Researcher: A phenylalanine on a helix, flanked by aliphatic and acidic side chains, marks this site on a ChlI/MoxR AAA lid domain-containing protein from Verrucomicrobiales.

Target: MKTLIKEVANIRISDELRRYIVALSNATRSIEEVQLSASPRASLSLMKLSQALSLFEGRDFVTPETIQQVAPDVIAHRLVISPEAKFNGLTGRTIVETILEETPVPV

Starting nanobody: EVQLVESGGGLVQAGGSLRLSCVASGITFNMALAAWYRQPPGNERDWVATIIRDKLFYADSVKGRFTVSRDNAKNTLYLQMNSLEPEDTATYYCWDGLEGIWGQGTLVTVSS

In silico complex, binder last:
Amino acid sequence: MKTLIKEVANIRISDELRRYIVALSNATRSIEEVQLSASPRASLSLMKLSQALSLFEGRDFVTPETIQQVAPDVIAHRLVISPEAKFNGLTGRTIVETILEETPVPV
Amino acid sequence: EVQLVESGGGLVQAGGSLRLSCVASGITFNMALAAWYRQPPGNERDWVATIIRDKLFYADSVKGRFTVSRDNAKNTLYLQMNSLEPEDTATYYCWDGLEGIWGQGTLVTVSS
Repeated sequence: MKTLIKEVANIRISDELRRYIVALSNATRSIEEVQLSASPRASLSLMKLSQALSLFEGRDFVTPETIQQVAPDVIAHRLVISPEAKFNGLTGRTIVETILEETPVPV
Repeated sequence: EVQLVESGGGLVQAGGSLRLSCVASGITFNMALAAWYRQPPGNERDWVATIIRDKLFYADSVKGRFTVSRDNAKNTLYLQMNSLEPEDTATYYCWDGLEGIWGQGTLVTVSS
């Protein structure tokens, strides 16, 4: 009998989508309002969560939509935002939403 | 150090109920991927239930009888087990999927 851990790891994720995950994490490095950006561990967590959600929704592969759905939950809390940006109403979630809008989505 | 500690196991008669707890230290359960597994005596560890963000998933054998919940204020994952059957006898483990760690397990014995 297979464990769920092994089944999650077997969910396919294309090289193109792997690069997309890294691009989302790296985009935090370009944001002036972010004092501490997402680490490589954020990319790994995003991949794991995307694979797990795909499995439980009955797919054997990850889609761009799944990555976009989980990205705010993974990335937002890993950001350290400047006091000025917080005063202006920016949060980790609003920054990730902007990144998602501005980062080209693989088709 | 990251650690998960299960509690709440014990001996219960068939038809009874138990609630298991899994308390995390060194991490927060406010994410994202956590699960309950069980290992019946002499058998492999089997999946029971998963919480992913706000979504809950259950093995067919426990649907309608078991409920997973999370209390972020207490950093605790719960498994409410109702209508217990002898086949539910196992050591129950909590798993954090983002950190890839297991708890030590708590034994549940369901007598007929």

Modeller: Every structure and binding effect here is computed, not measured. Numbering runs sequentially along each chain, without an antibody scheme. Each mutant edits the incumbent, the best binder so far.

Researcher: Is R53K+L98W a better binder than the start?

Modeller: No, it is predicted to be far poorer. Binder R53 originally forms a salt bridge with target D73, and L98 rests against target S45. The mutant cannot be placed reliably, so contacts cannot explain the loss.

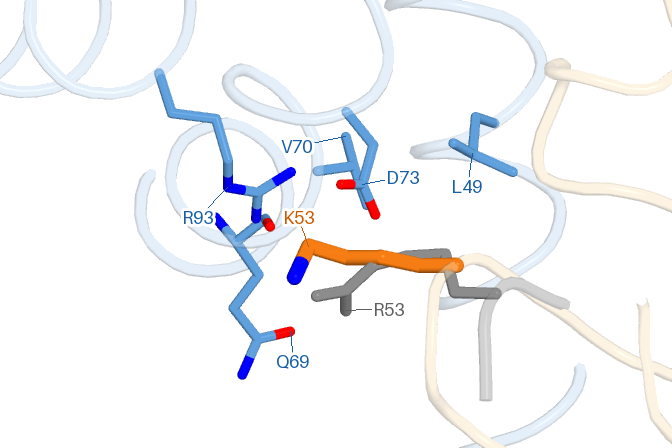
R53K, old side chain gray and new orange, with target L49, V70 and D73 in blue. The close-ups each come from a single predicted structure, whose polar contacts are dashed; only those that persist from model to model count as bonds in the text.

Researcher: Would R53Q+G97W be a stronger or weaker candidate?

Modeller: Stronger, by prediction, and it becomes the incumbent. Binder Q53 trades the salt bridge for hydrogen bonds to target Q69 and D73. Where glycine grazes target K48, W97 covers the hydrophobic target residues V8, L49, A52 and F56. The pose shifts, and either edit could be responsible.

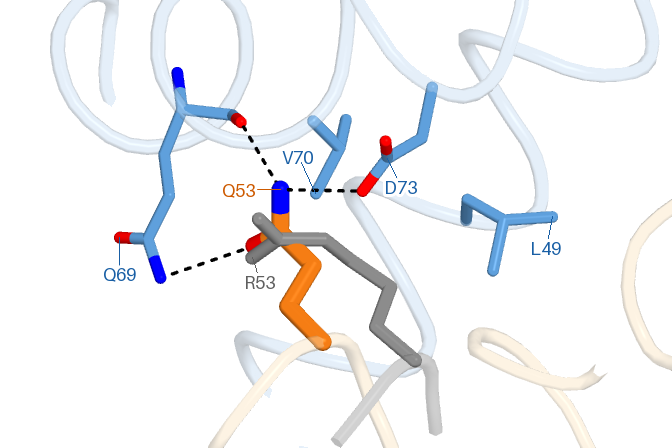
R53Q with target Q69, V70 and D73.

Researcher: Does F29Y+W97G gain binding?

Modeller: No, the predicted effect is neutral, so the incumbent stays. Either ring at binder position 29 meets target H77. The tryptophan's contacts vanish, but binder L33 and I52 regain target A52 and F56 respectively, perhaps compensating.

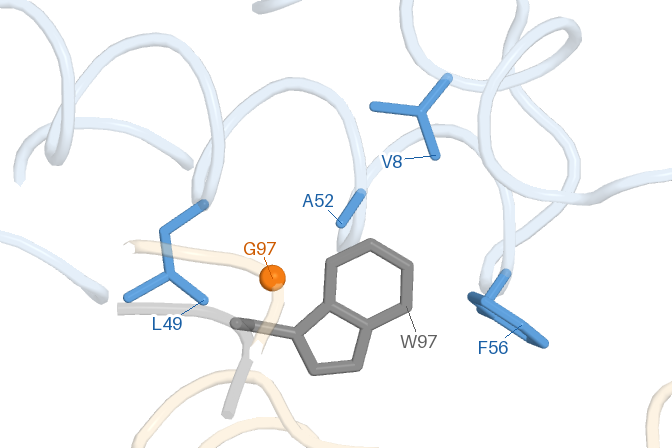
W97G with target V8, L49, A52 and F56.

Researcher: In which direction does W95L+L98I push binding?

Modeller: Nowhere much, in the prediction. The smaller binder L95 loses target I5, while position 98 exchanges packing against target V74 and H77 for S45. Those lost contacts seem dispensable here.

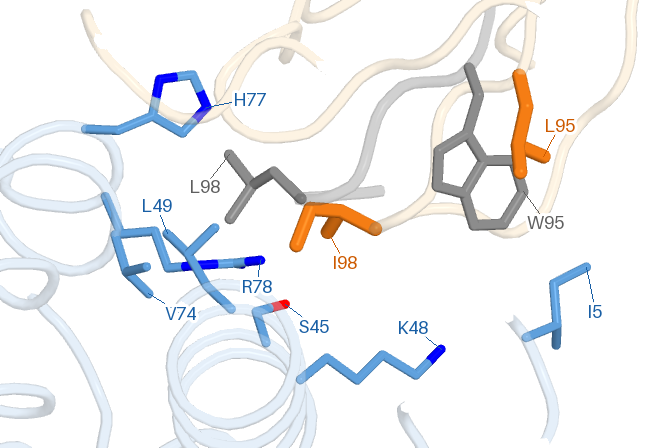
W95L+L98I with target I5, S45, V74 and H77.

Researcher: Does T28S+L98N alter the stability of the association?

Modeller: No, modelled stability is about the same. Binder T28 has only a glancing contact with target H77 to lose. N98 hydrogen-bonds to target S45, suggesting that a neutral polar residue can stand in for leucine.

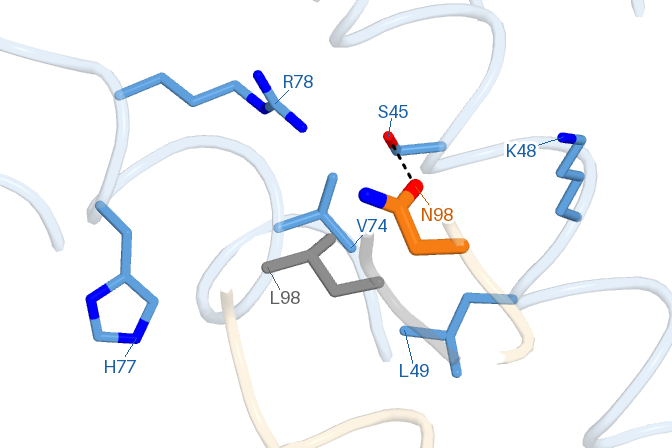
L98N with target S45, K48 and H77.

Researcher: What is the binding consequence of F29H+W95M?

Modeller: Negligible, as predicted binding goes. Binder H29 keeps target H77 and adds a hydrogen bond to neighbouring R78, while M95 preserves the contact with target I5. The incumbent remains R53Q+G97W.

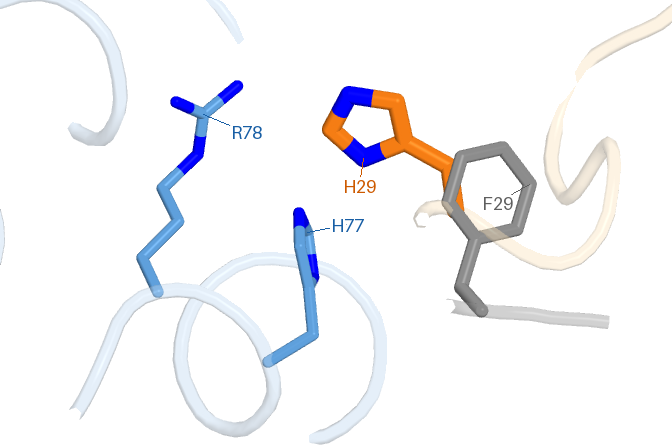
F29H with target H77 and R78.

Researcher: Does Q53Y+L98R bind better than the incumbent?

Modeller: No, predicted binding is much poorer. Binder Y53 still lies against target Q69 and D73 but lacks glutamine's hydrogen bonds. R98 replaces leucine's packing with a positive charge near target R78, which may repel it.

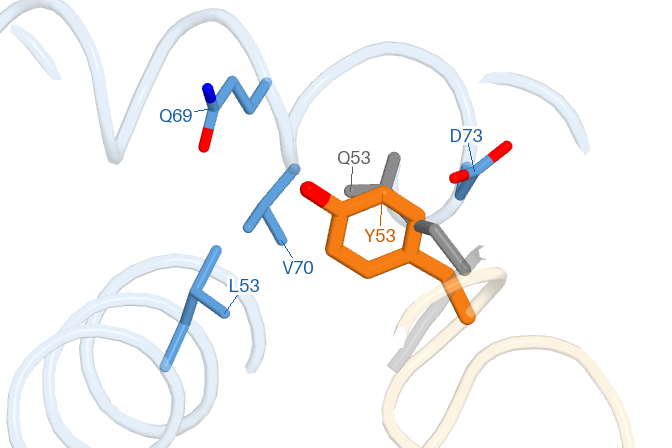
Q53Y with target Q69, V70 and D73.

Researcher: Is I52E+L98A a stronger or weaker candidate?

Modeller: Much weaker, the prediction suggests, with no dependable pose. In the incumbent, I52 sits against target A52 and L53, and L98 against target V74 and H77. Burying a charge at that first, nonpolar patch could be costly.

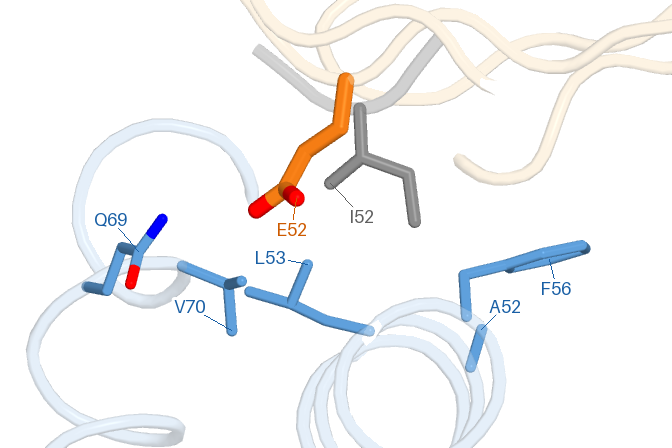
I52E laid onto the incumbent's pose, with target A52, L53 and F56.

Researcher: Should I52H+W97L count as a gain of binding?

Modeller: No, it loses heavily in predicted binding. Binder H52 leaves target A52 and L53 for L49, V70 and a hydrogen bond to D73. The smaller L97 gives up target V8 and F56. The new bond may not repay the lost packing.

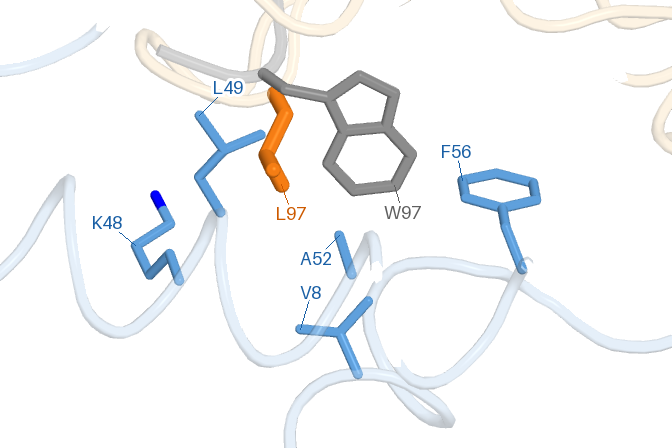
W97L with target V8, L49, A52 and F56.

Researcher: Which way does T50Y+I52M move binding?

Modeller: Sharply downward, as modelled. Both positions keep their partners, with Y50 adding target L4 and M52 adding target F56. However, binder framework residues Y37 and W47 lose hydrogen bonds to the target backbone at T3 and K2, possibly because the added bulk displaces them.

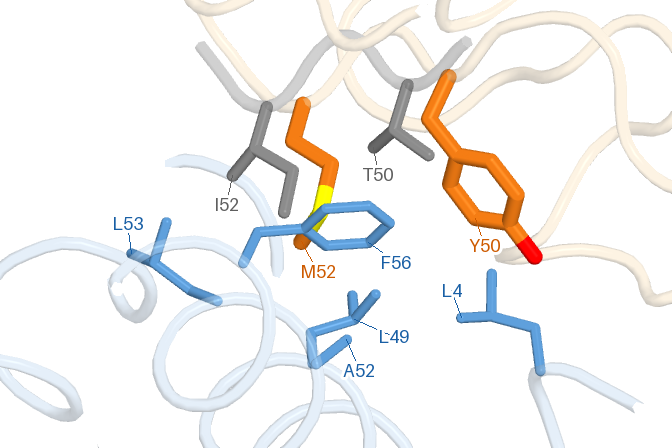
T50Y+I52M with target L4, A52, L53 and F56.

Researcher: Does K55E+L98F make the association more or less stable?

Modeller: Less stable, by prediction. Binder K55 forms a salt bridge with target E57, and glutamate likely turns that attraction into repulsion. F98 keeps target V74 but loses H77, so it may contribute too.

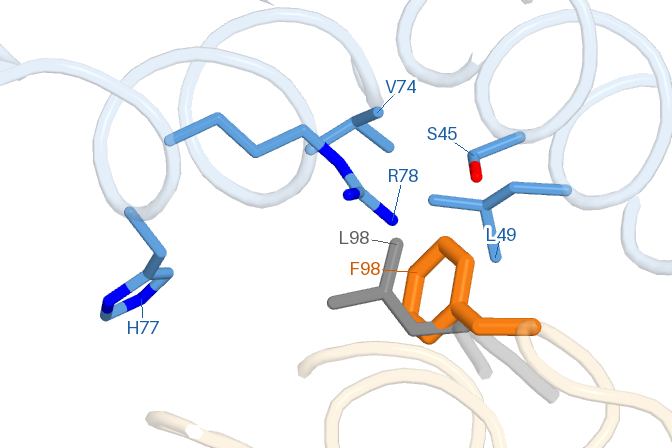
L98F with target S45, V74 and H77.

Researcher: How would you sum up T50S+I52E?

Modeller: A steep predicted decline, without a trustworthy pose. Binder T50 and I52 normally cover target A52, L53 and F56. Both mutants carrying I52E fare this way, which casts suspicion on the glutamate without isolating it.

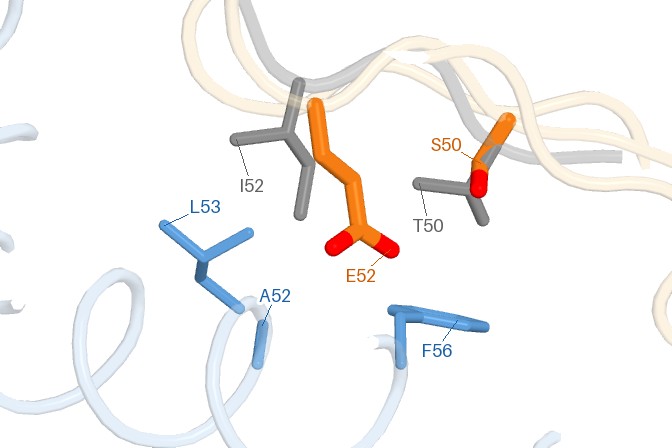
T50S+I52E laid onto the incumbent's pose, with target A52, L53 and F56.

Researcher: Is Q53R+W97L a better binder than the incumbent?

Modeller: No, it is expected to be poorer. Binder R53 restores the salt bridge to target D73 but abandons Q69 and V70. L97 only brushes target K48 and A52, and probably cannot replace tryptophan's broad surface.

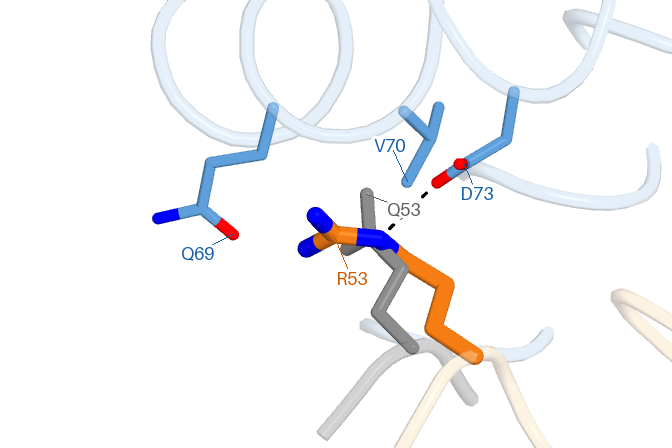
Q53R with target Q69, V70 and D73.

Researcher: Would N30R+I52Y be stronger or weaker?

Modeller: Stronger, as computed, and both edits carry forward. Binder Y52 retains target L53, extends to V70, and hydrogen-bonds to D73 and the Q69 backbone, partly taking over from binder Q53. A ring tipped with a hydroxyl plausibly suits this boundary between nonpolar and polar surface. Binder position 30, previously without a steady partner, now puts a like charge near target R93, so tyrosine seems the likelier contributor.

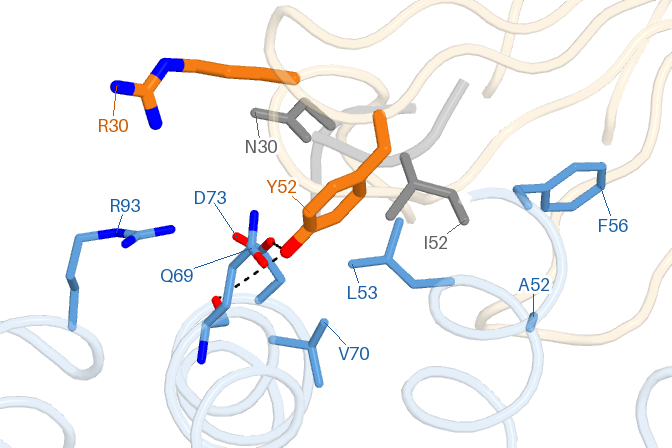
N30R+I52Y with target L53, Q69, D73 and R93.

Researcher: Is A34V+Q53R a gain-of-binding mutant?

Modeller: Yes, it gains predicted binding and becomes the incumbent. Binder R53 replaces a hydrogen bond to target D73 with a salt bridge and also bonds to the Q69 backbone, despite nearby target R93. Binder position 34 makes no steady contact before or after, so any effect there is presumably indirect. Q53R thus appears in both a loss and a gain, suggesting that its companions matter.

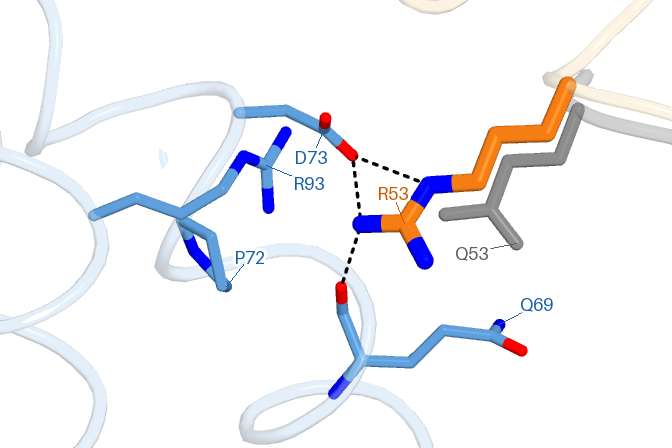
Q53R with target Q69, D73 and R93.

Researcher: Where does A32G+R53S push binding?

Modeller: Downward, in the prediction. Binder A32 and R53 both engage target D73, whereas neither smaller replacement holds a lasting contact. Losing that packing and charge pairing is the likely cost.

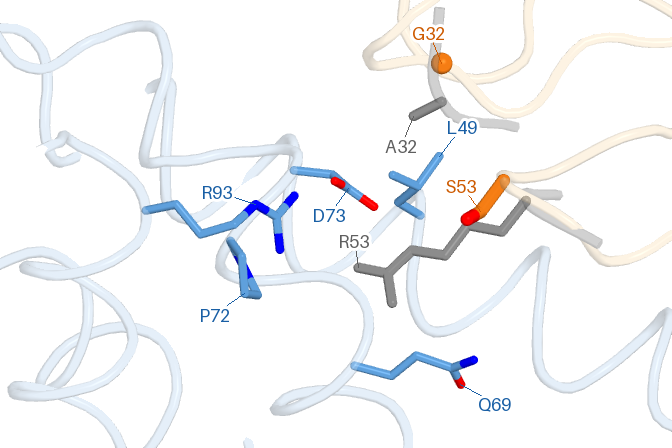
A32G+R53S with target Q69, D73 and R93.

Researcher: What does Y52W+F57D do to the association's stability?

Modeller: Predicted stability falls greatly, and no reliable pose emerges. Tryptophan lacks the hydroxyl of binder Y52, and aspartate replaces a ring lying against target L53, F56 and acidic E57. Either change could be disruptive.

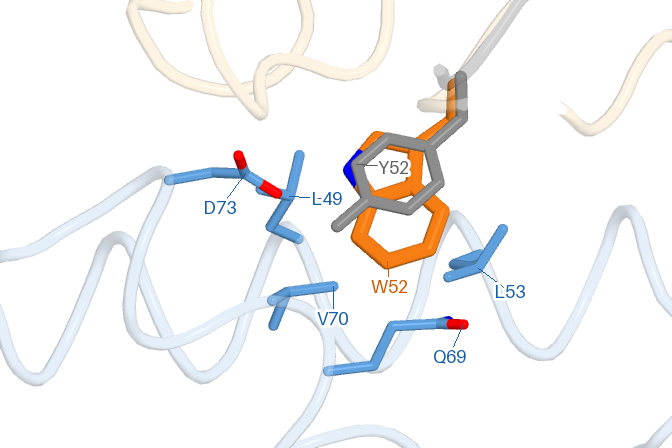
Y52W laid onto the incumbent's pose, with target L53, Q69, V70 and D73.

Researcher: Briefly, what is the consequence of F57K+W97Y?

Modeller: A large predicted decline. Binder K57 keeps target F56 but loses L53 and E57, while Y97 leaves target I5, V8, A52 and F56 for K48. The pose shifts, perhaps because hydrophobic coverage shrinks at both positions.

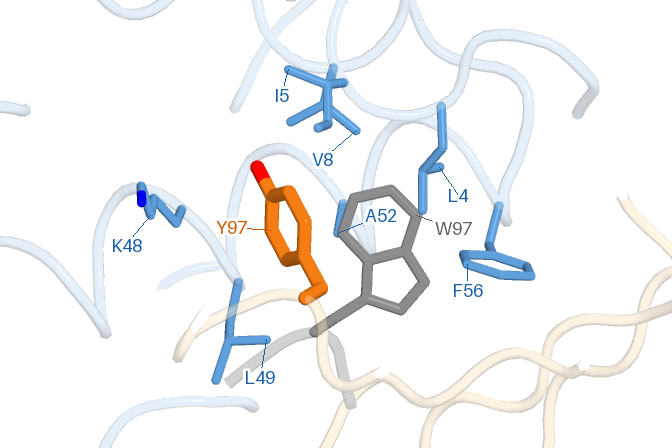
W97Y with target I5, V8, K48 and F56.

Researcher: Which design is best overall?

Modeller: The one carrying N30R+A34V+I52Y+G97W, with its original R53 restored. It is predicted to bind far better than the start, with a confidently modelled interface.

Final sequence: EVQLVESGGGLVQAGGSLRLSCVASGITFRMALVAWYRQPPGNERDWVATIYRDKLFYADSVKGRFTVSRDNAKNTLYLQMNSLEPEDTATYYCWDWLEGIWGQGTLVTVSS

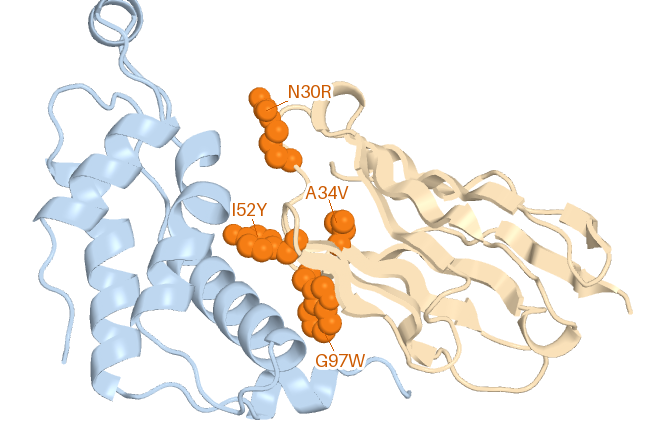
The final complex, target pale blue and binder pale orange, with side chains that differ from the start as orange spheres.

Researcher: What does this target want from a binder?

Modeller: The predictions favor hydrophobic cover around target A52, L53 and F56, supplied by binder L33, W47, F57 and W97, with compact T50 alongside, although W97 appears dispensable in one background. They also favor polar partners for target Q69 and D73, from tyrosine at binder position 52 and arginine at 53, and a positive K55 opposite target E57. Binder positions 28, 29, 95 and 98 tolerate some uncharged substitutions.

The predictions argue against acids at binder positions 52, 55 and 57, a positive charge beside target R78, enlarging binder position 50 while changing 52, and trimming 32 and 53 together. Since the edits come in pairs, each single-position preference remains an inference.